# Designing a minibinder for a DUF3467 protein

A proline, flanked by leucine and glycine, marks a loop on our target, a DUF3467 domain-containing protein from unclassified Nitrospinota. That loop, a neighbouring strand and the target's C-terminal stretch form the site for a 90-residue minibinder.

Target sequence: MGKKEEPVAGELMLEISQLIEGGVYSNAANIIHSKSEFIFDFAIILPGKNAARVQSRIITNPLHAKQLLIALQNNISKYEQSFGEIKVDAAQPILKTPETMH

Starting binder: GAELRAYEVDEGVYLVVLRVRVNKEQLEELFRLAIENAREALEEGKEAYVTINQHEDEEGYVVEVRSLSTSRRLAEKFVRELQEFIRRNQ

Predicted structure:
């Protein structure tokens, strides 16, 4: 009796547990490195609280962190081709003292 | 030294960036200032996003705080608070 061969050679699957499938919202991040590690703390800041709560801490190595940067940049570039530039560092007037900004 | 910059990166979207070397107490103060500013923006019904880059060496912490907000008032307030922080810690 021949067993069924692998149904799809080369198919990549990502498994996700129900515990984390819903994800967590983050509006703050803290990125820390040492010689051997990168740590990404994704946190949330909420109305009525004076602290950021870390929702997820990811620890990886410098090689993977750089691969992630490159992958994210490529993904953002494709997003921008479809939906327009994400404006985060424009050549705009620098905000001045309060009297010049009111 | 310290490098403080502020931009209107899109209509109604403000970016404040501080790059600075600090000790641990000062790092905690920077976190508090950034978190409180973001919280106040959220309480006004605005958007706020904070990203902090940091590493520690033998002399302390090298830190970049990036605050993105849709509140002009709070972006300007944050600039004033960070200017005062720099002045106190120079």
């Amino acid at each position: 009796m021949g067993k069924k061969e692998e149904p799809v050679a080369g198919e990549l699957m990502l498994e996700i547990s129900q515990l984390i499938e819903g994800g967590v919202y983050s509006n703050a991040a803290n990125i820390i490195h040492s010689k051997s590690e990168f740590i990404f703390d994704f946190a949330i800041i909420l109305p009525g609280k004076n602290a950021a709560r870390v929702q997820s801490r990811i620890i990886t190595n410098p090689l993977h962190a750089k691969q992630l940067l490159i992958a994210l940049q490529n993904n953002i570039s494709k997003y921008e081709q479809s939906f327009g530039e994400i404006k985060v560092d424009a050549a705009q007037p620098i905000l001045k003292t309060p009297e010049t900004m009111h | 030294g310290a490098e403080l910059r502020a931009y209107e990166v899109d209509e109604g979207v403000y970016l404040v960036v501080l790059r600075v070397r600090v000790n641990k107490e000062q790092l905690e103060e920077l976190f508090r200032l950034a978190i409180e500013n973001a919280r106040e923006a959220l309480e006004e019904g605005k958007e706020a996003y904070v990203t902090i880059n940091q590493h520690e060496d033998e002399e302390g912490y090298v830190v970049e705080v990036r605050s993105l907000s849709t509140s002009r008032r709070l972006a300007e307030k944050f600039v004033r608070e960070l200017q005062e922080f720099i002045r106190r810690n120079q």

Every structure and binding effect here is computed, and none has been measured.

In the starting model, the binder's third strand pairs with the target strand from N27 to H33, and its first helix lies against the target loop from I45 to A52. Each trial mutates the current lead, the best binder so far, and is compared with it. Target residues are always identified as such; all others belong to the binder.

## Trial 1: Y7M/R39H/R80L

Y7 grazes the target's C-terminal stretch, and R80 rests on target P98. R39, in the first helix, lies along target P47 to K49 and hydrogen-bonds to target N50 and the K49 backbone.

The result is a predicted loss. H39 bonds to the target G48 backbone instead, L80 has no steady partner, and M7 stays peripheral. A38 also leaves target I45, so a looser fit of the helix may contribute.

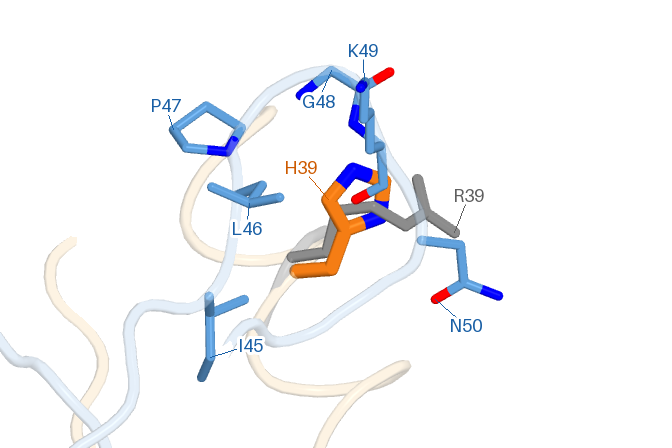
R39H beside target I45 to N50, with the old side chain gray, the new one orange and target residues blue. In every panel, a dashed line is a polar contact in that particular model; the discussion ignores those that don't recur across predictions.

## Trial 2: R39A/V79A

R39 again gives up its long reach across the target loop. V79, in the second helix, has no steady target contact.

A predicted gain makes this the current lead. A39 sits against target G48 and forms a backbone hydrogen bond with it, while A79 meets target L95. A small side chain plausibly lets the helix approach the glycine closely, though either mutation could be responsible.

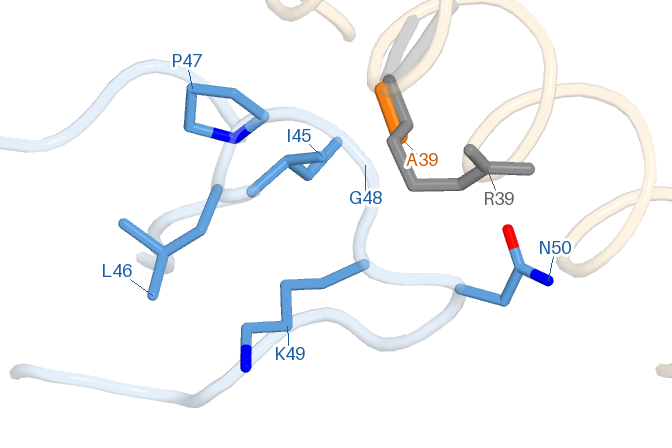
R39A beside the target loop from I45 to N50.

## Trial 3: I35W/E56S

I35, a helical turn from A39, nestles among target I45, N50, A51 and A52. E56 only brushes target H33.

Predicted binding falls. W35 keeps most of those neighbours, but A39 and E43 lose target G48, and S56 remains marginal. The bulky indole may prop the helix away from the loop.

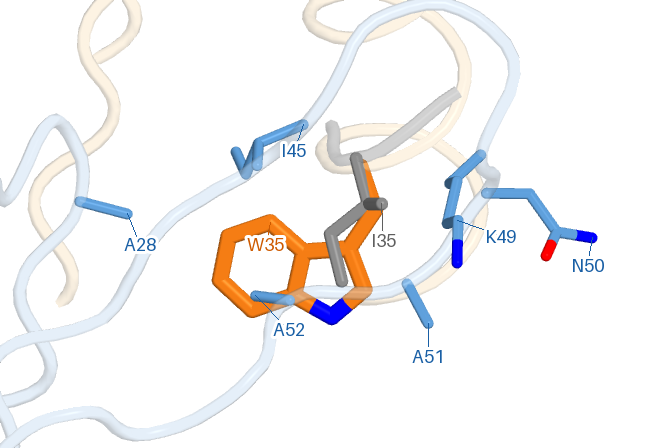
I35W with target A28, I45 and K49 to A52.

## Trial 4: E8K/V50L

E8, in the first strand, makes a backbone hydrogen bond with target Q92. V50, in the third, pairs with target N27 and A29 and touches target I45.

The pair brings a predicted gain and is carried forward. K8 and L50 keep the same partners, so the contacts do not explain the improvement.

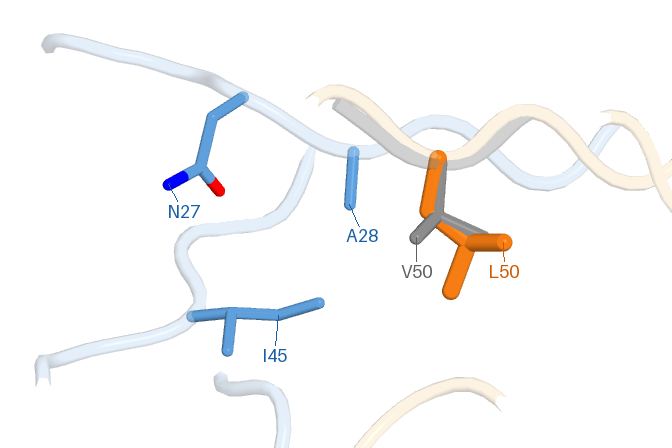
V50L with target N27, A28 and I45.

## Trial 5: Y14A/L42A/R66P

Y14 leans on target I94, L42 covers target I45 and P47, and R66 skims target V88 and D89.

The predicted loss is large, and the binder can no longer be placed reliably. Both alanines remove hydrophobic surface, while proline deprives the fourth strand of a backbone hydrogen-bond donor. Damage to either the interface or the fold could be the cause.

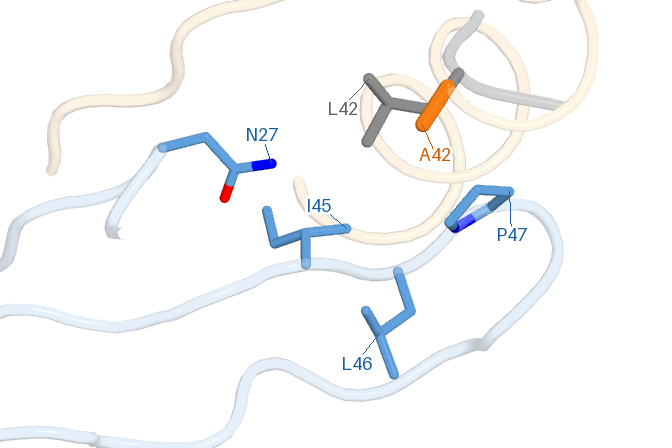
L42A laid onto the earlier design's pose, with target N27 and I45 to P47.

## Trial 6: F31N/A39V/Q83T

F31, in the first helix, lightly touches target N30. A39 holds target G48, and Q83, in the second helix, contacts target M101.

This trial ends in a predicted loss. N31 and T83 find no steady partners. V39 meets target I45 and K49 instead of G48, and I35 slips off target I45 and N50. Even valine's branch may be too much so near the loop.

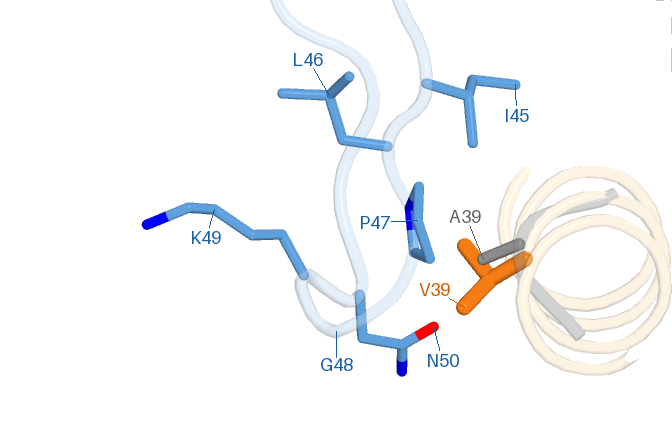
A39V beside target I45 to N50.

## Trial 7: K8L/T51W/A79Y

K8 bonds to the backbone of target Q92, T51 grazes target A29 and I31, and A79 touches target L95.

Together they give a predicted loss. L8 trades its hydrogen bond for contact with target I94, W51 hardly engages, and Y79 adds hydrogen bonds to the backbone of target K96 and T97. Those additions may not repay the lost bond or the cost of accommodating large rings.

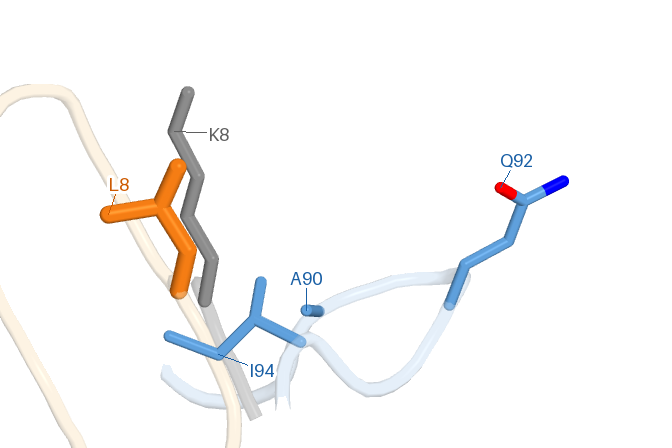
K8L with target A90, Q92 and I94.

## Trial 8: A39R/Q83E

Arginine returns in place of A39, which sits against target G48, and glutamate replaces Q83, the neighbour of target M101.

The outcome is a predicted loss. R39 hydrogen-bonds to target N50 but gives up the backbone bond to target G48, while E83 only skims target K96 and T97. This fits the idea that close approach matters more than reach at position 39.

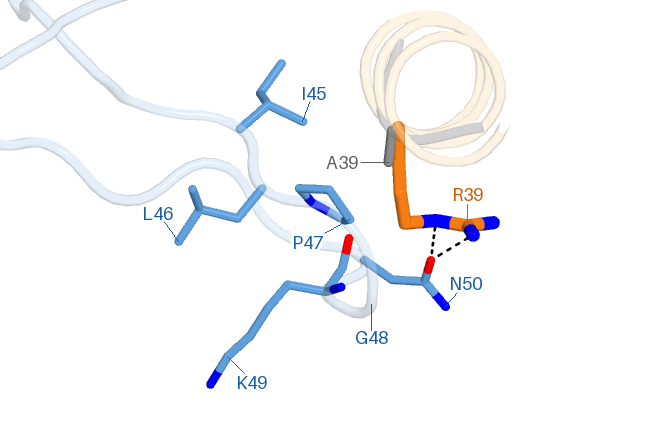
A39R beside target I45 to N50.

## Trial 9: E76M/Q83F

Both positions lie in the second helix, where E76 touches target L95 and Q83 touches target M101.

Predicted binding is essentially unchanged, and the current lead stays. M76 keeps target L95, and F83 has no lasting contact. The contact with target M101 therefore looks dispensable, and probably explains little of trials 6 and 8.

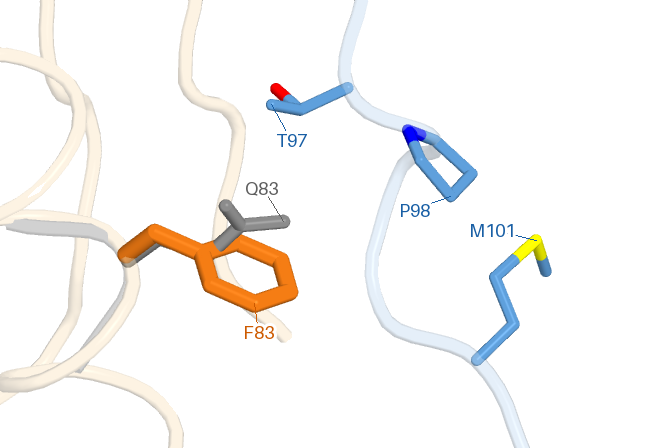
Q83F with target T97, P98 and M101.

## Trial 10: I35F/L42V

I35 and L42 flank target I45 from the same face of the first helix. I35 also meets target N50 to A52, and L42 meets target P47.

A large predicted loss follows. Neither F35 nor V42 reaches target I45, V42 also misses target P47, and A39 lets go of target G48. The new residues are still hydrophobic, which suggests that shape matters on this patch.

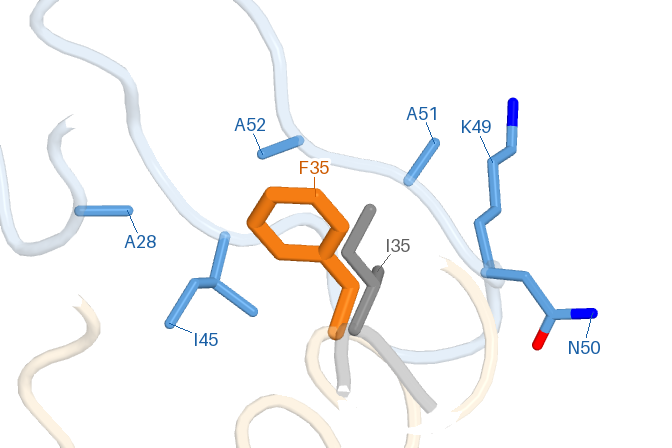
I35F with target A28, I45 and K49 to A52.

## Trial 11: K8N/F31N/H55Y

K8 has its backbone bond to target Q92, F31 brushes target N30, and H55, in the third strand, rests against target H33.

The combination yields a predicted loss. N8 and Y55 keep their partners, while N31 has none. Nearby, Q54 loses its hydrogen bonds to target N30 and H33, so fraying at this end of the strand pair is a plausible cause.

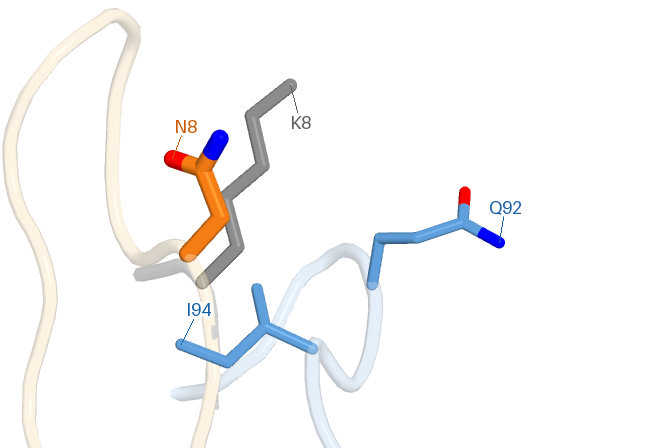
K8N with target Q92 and I94.

## Trial 12: L15M/F31K/A48V

All of these start at the margins of the interface: L15 by target V88, F31 by target N30 and A48 by target N27.

With a predicted gain, this becomes the current lead. K31 hydrogen-bonds to target N30, while M15 and V48 stay marginal. Elsewhere, Y7 bonds to the backbone of target V88 and Y49 meets target A28, although L50 leaves target I45. A long, flexible donor may suit the asparagine's carbonyl oxygen, but lysine's share of the gain is not isolated.

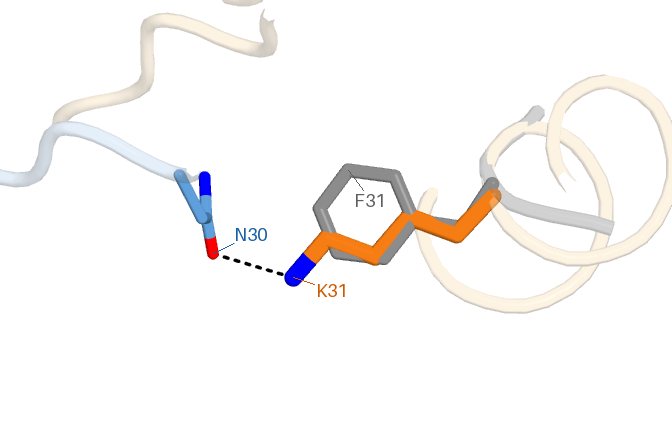
F31K with target N30.

## Trial 13: A6W/K31N

A6, in the first strand, just reaches target L95, and K31 hydrogen-bonds to target N30.

Here the models give a predicted loss. W6 lies against target I94 and L95 and gains a backbone bond to the former, but N31, I52 and Q54 all lack hydrogen bonds to target N30. Asparagine has now missed that partner in every trial that places it at position 31, perhaps because it is too short.

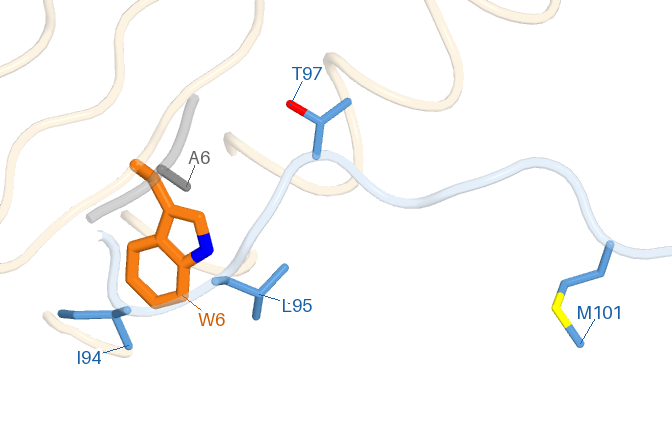
A6W with target I94, L95, T97 and M101.

## Trial 14: L4Y/I35W/T51V

L4 skims target T97 and T51 skims target A29, while I35 fits against target I45 and N50 to A52.

This set produces a predicted loss. Y4 and V51 make only glancing contacts. W35 misses target I45, K31 loses its bond to target N30, and E43 leaves target G48. As in trial 3, tryptophan seems to unseat the helix.

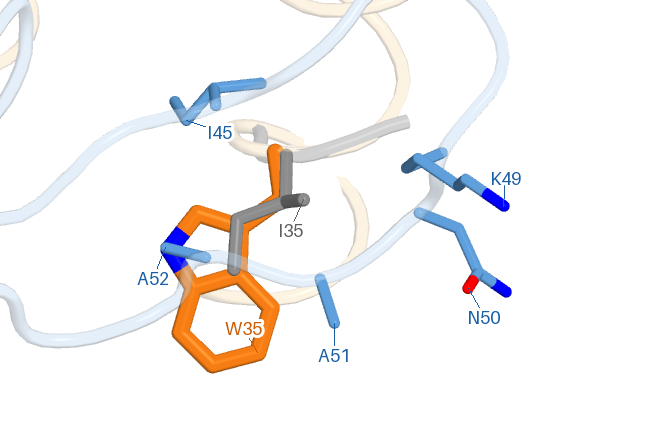
I35W with target I45 and K49 to A52.

## Trial 15: D10Y/E43L

D10 lies against target K87, and E43, in the first helix, against target P47 and G48.

There is no appreciable predicted change, so neither mutation is kept. Y10 and L43 retain the same neighbours, suggesting that neither position needs a negative charge.

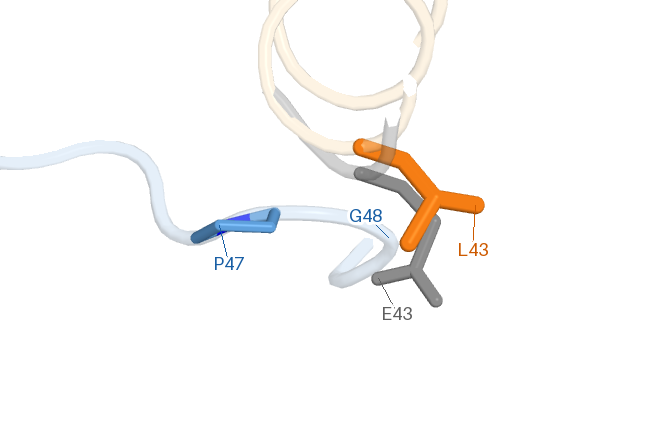
E43L with target P47 and G48.

## Trial 16: I35Q/E43V

I35 fills the space by target I45 and N50 to A52, and E43 borders target P47 and G48.

The variant suffers a large predicted loss, with no dependable model of the complex. Since position 43 tolerates leucine, suspicion falls on placing a polar amide against a mostly nonpolar patch. Valine is a poorer helix former, however, and may contribute.

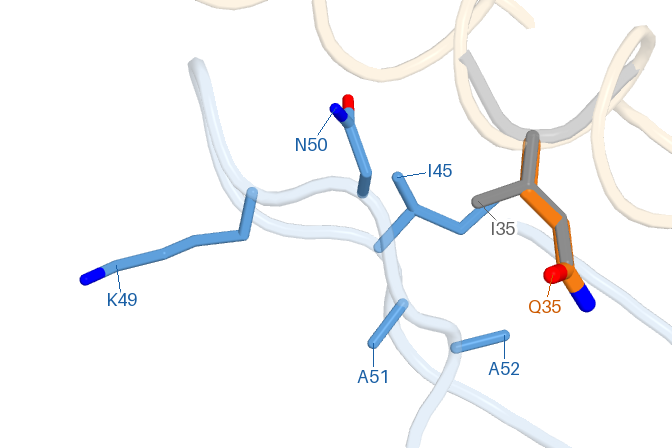
I35Q laid onto the earlier design's pose, with target I45 and K49 to A52.

## Trial 17: A38M/A39R

These adjacent alanines face the target loop, A38 at target I45 and A39 at target G48.

Enlarging them gives a predicted loss. M38 keeps its partner, but R39 shifts to target K49 and N50 and forfeits the backbone bond. K31 also loses its bond to target N30. Crowding between helix and loop again seems likely.

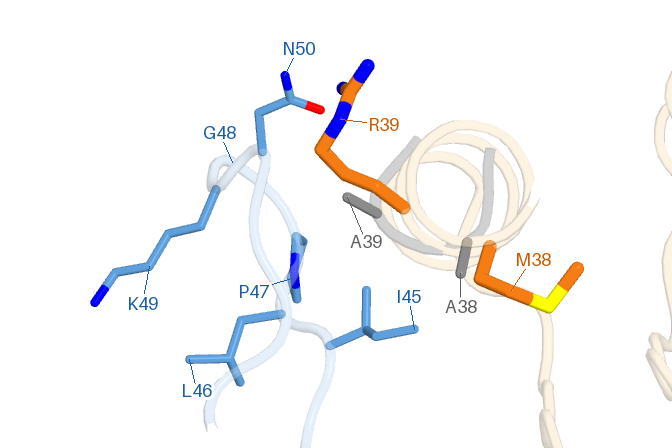
A39R and A38M beside target I45 to N50.

## Trial 18: M15Q/E36A

M15, in the second strand, grazes target V88, and E36, in the first helix, contacts target N50.

Predicted binding holds about level, and the current lead stands. Q15 and A36 touch those partners only faintly, and Y7 loses its bond to target V88 while K8 and R72 pick up target I94. These outer contacts appear exchangeable.

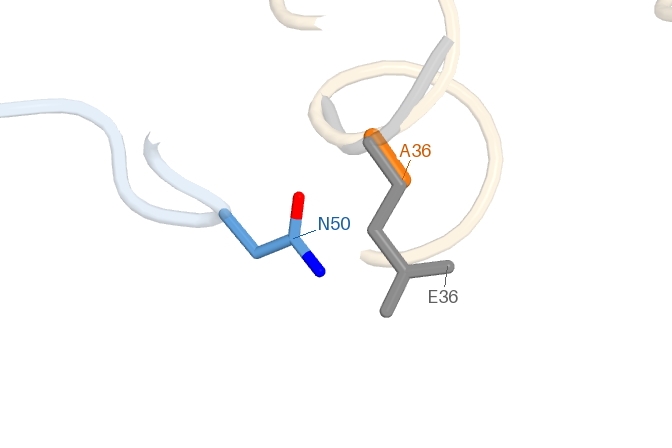
E36A with target N50.

## What the target wants

The best design comes from trial 12 and carries E8K/L15M/F31K/R39A/A48V/V50L/V79A. It shows a large predicted gain over the start, with a confidently modelled interface.

Final binder: GAELRAYKVDEGVYMVVLRVRVNKEQLEELKRLAIENAAEALEEGKEVYLTINQHEDEEGYVVEVRSLSTSRRLAEKFARELQEFIRRNQ

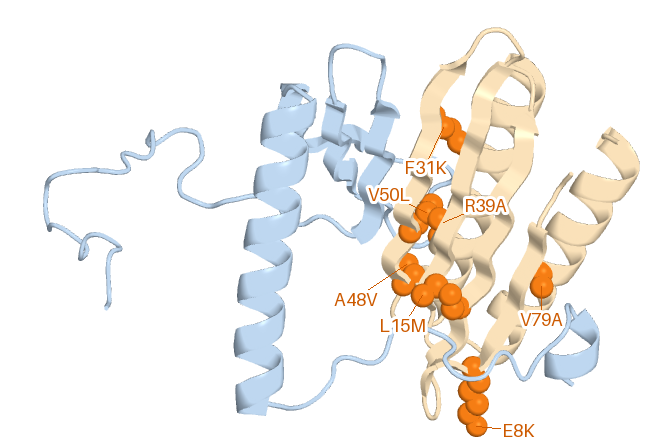
The final complex, with the target pale blue, the binder pale orange and side chains that differ from the start as orange spheres.

Because mutations always arrive in groups, preferences at single positions remain inferences. The predictions favor an intact strand pair, with the backbones of L50, I52 and Q54 bonded along target N27 to H33. They also favor hydrogen bonds to target N30, from Q54 and from a long donor such as K31.

Against the target loop, the predictions favor a close-fitting helix: aliphatic I35 and L42 around target I45, alanine at 38, and a small residue at 39 that leaves room for the backbone bond to target G48. Positions 10, 15, 36, 43, 76 and 83 appear more forgiving.

The changes to avoid, on these predictions, are aromatic or polar residues at 35, anything larger than alanine at 39, shorter side chains at 42, asparagine at 31 and probably proline within a strand.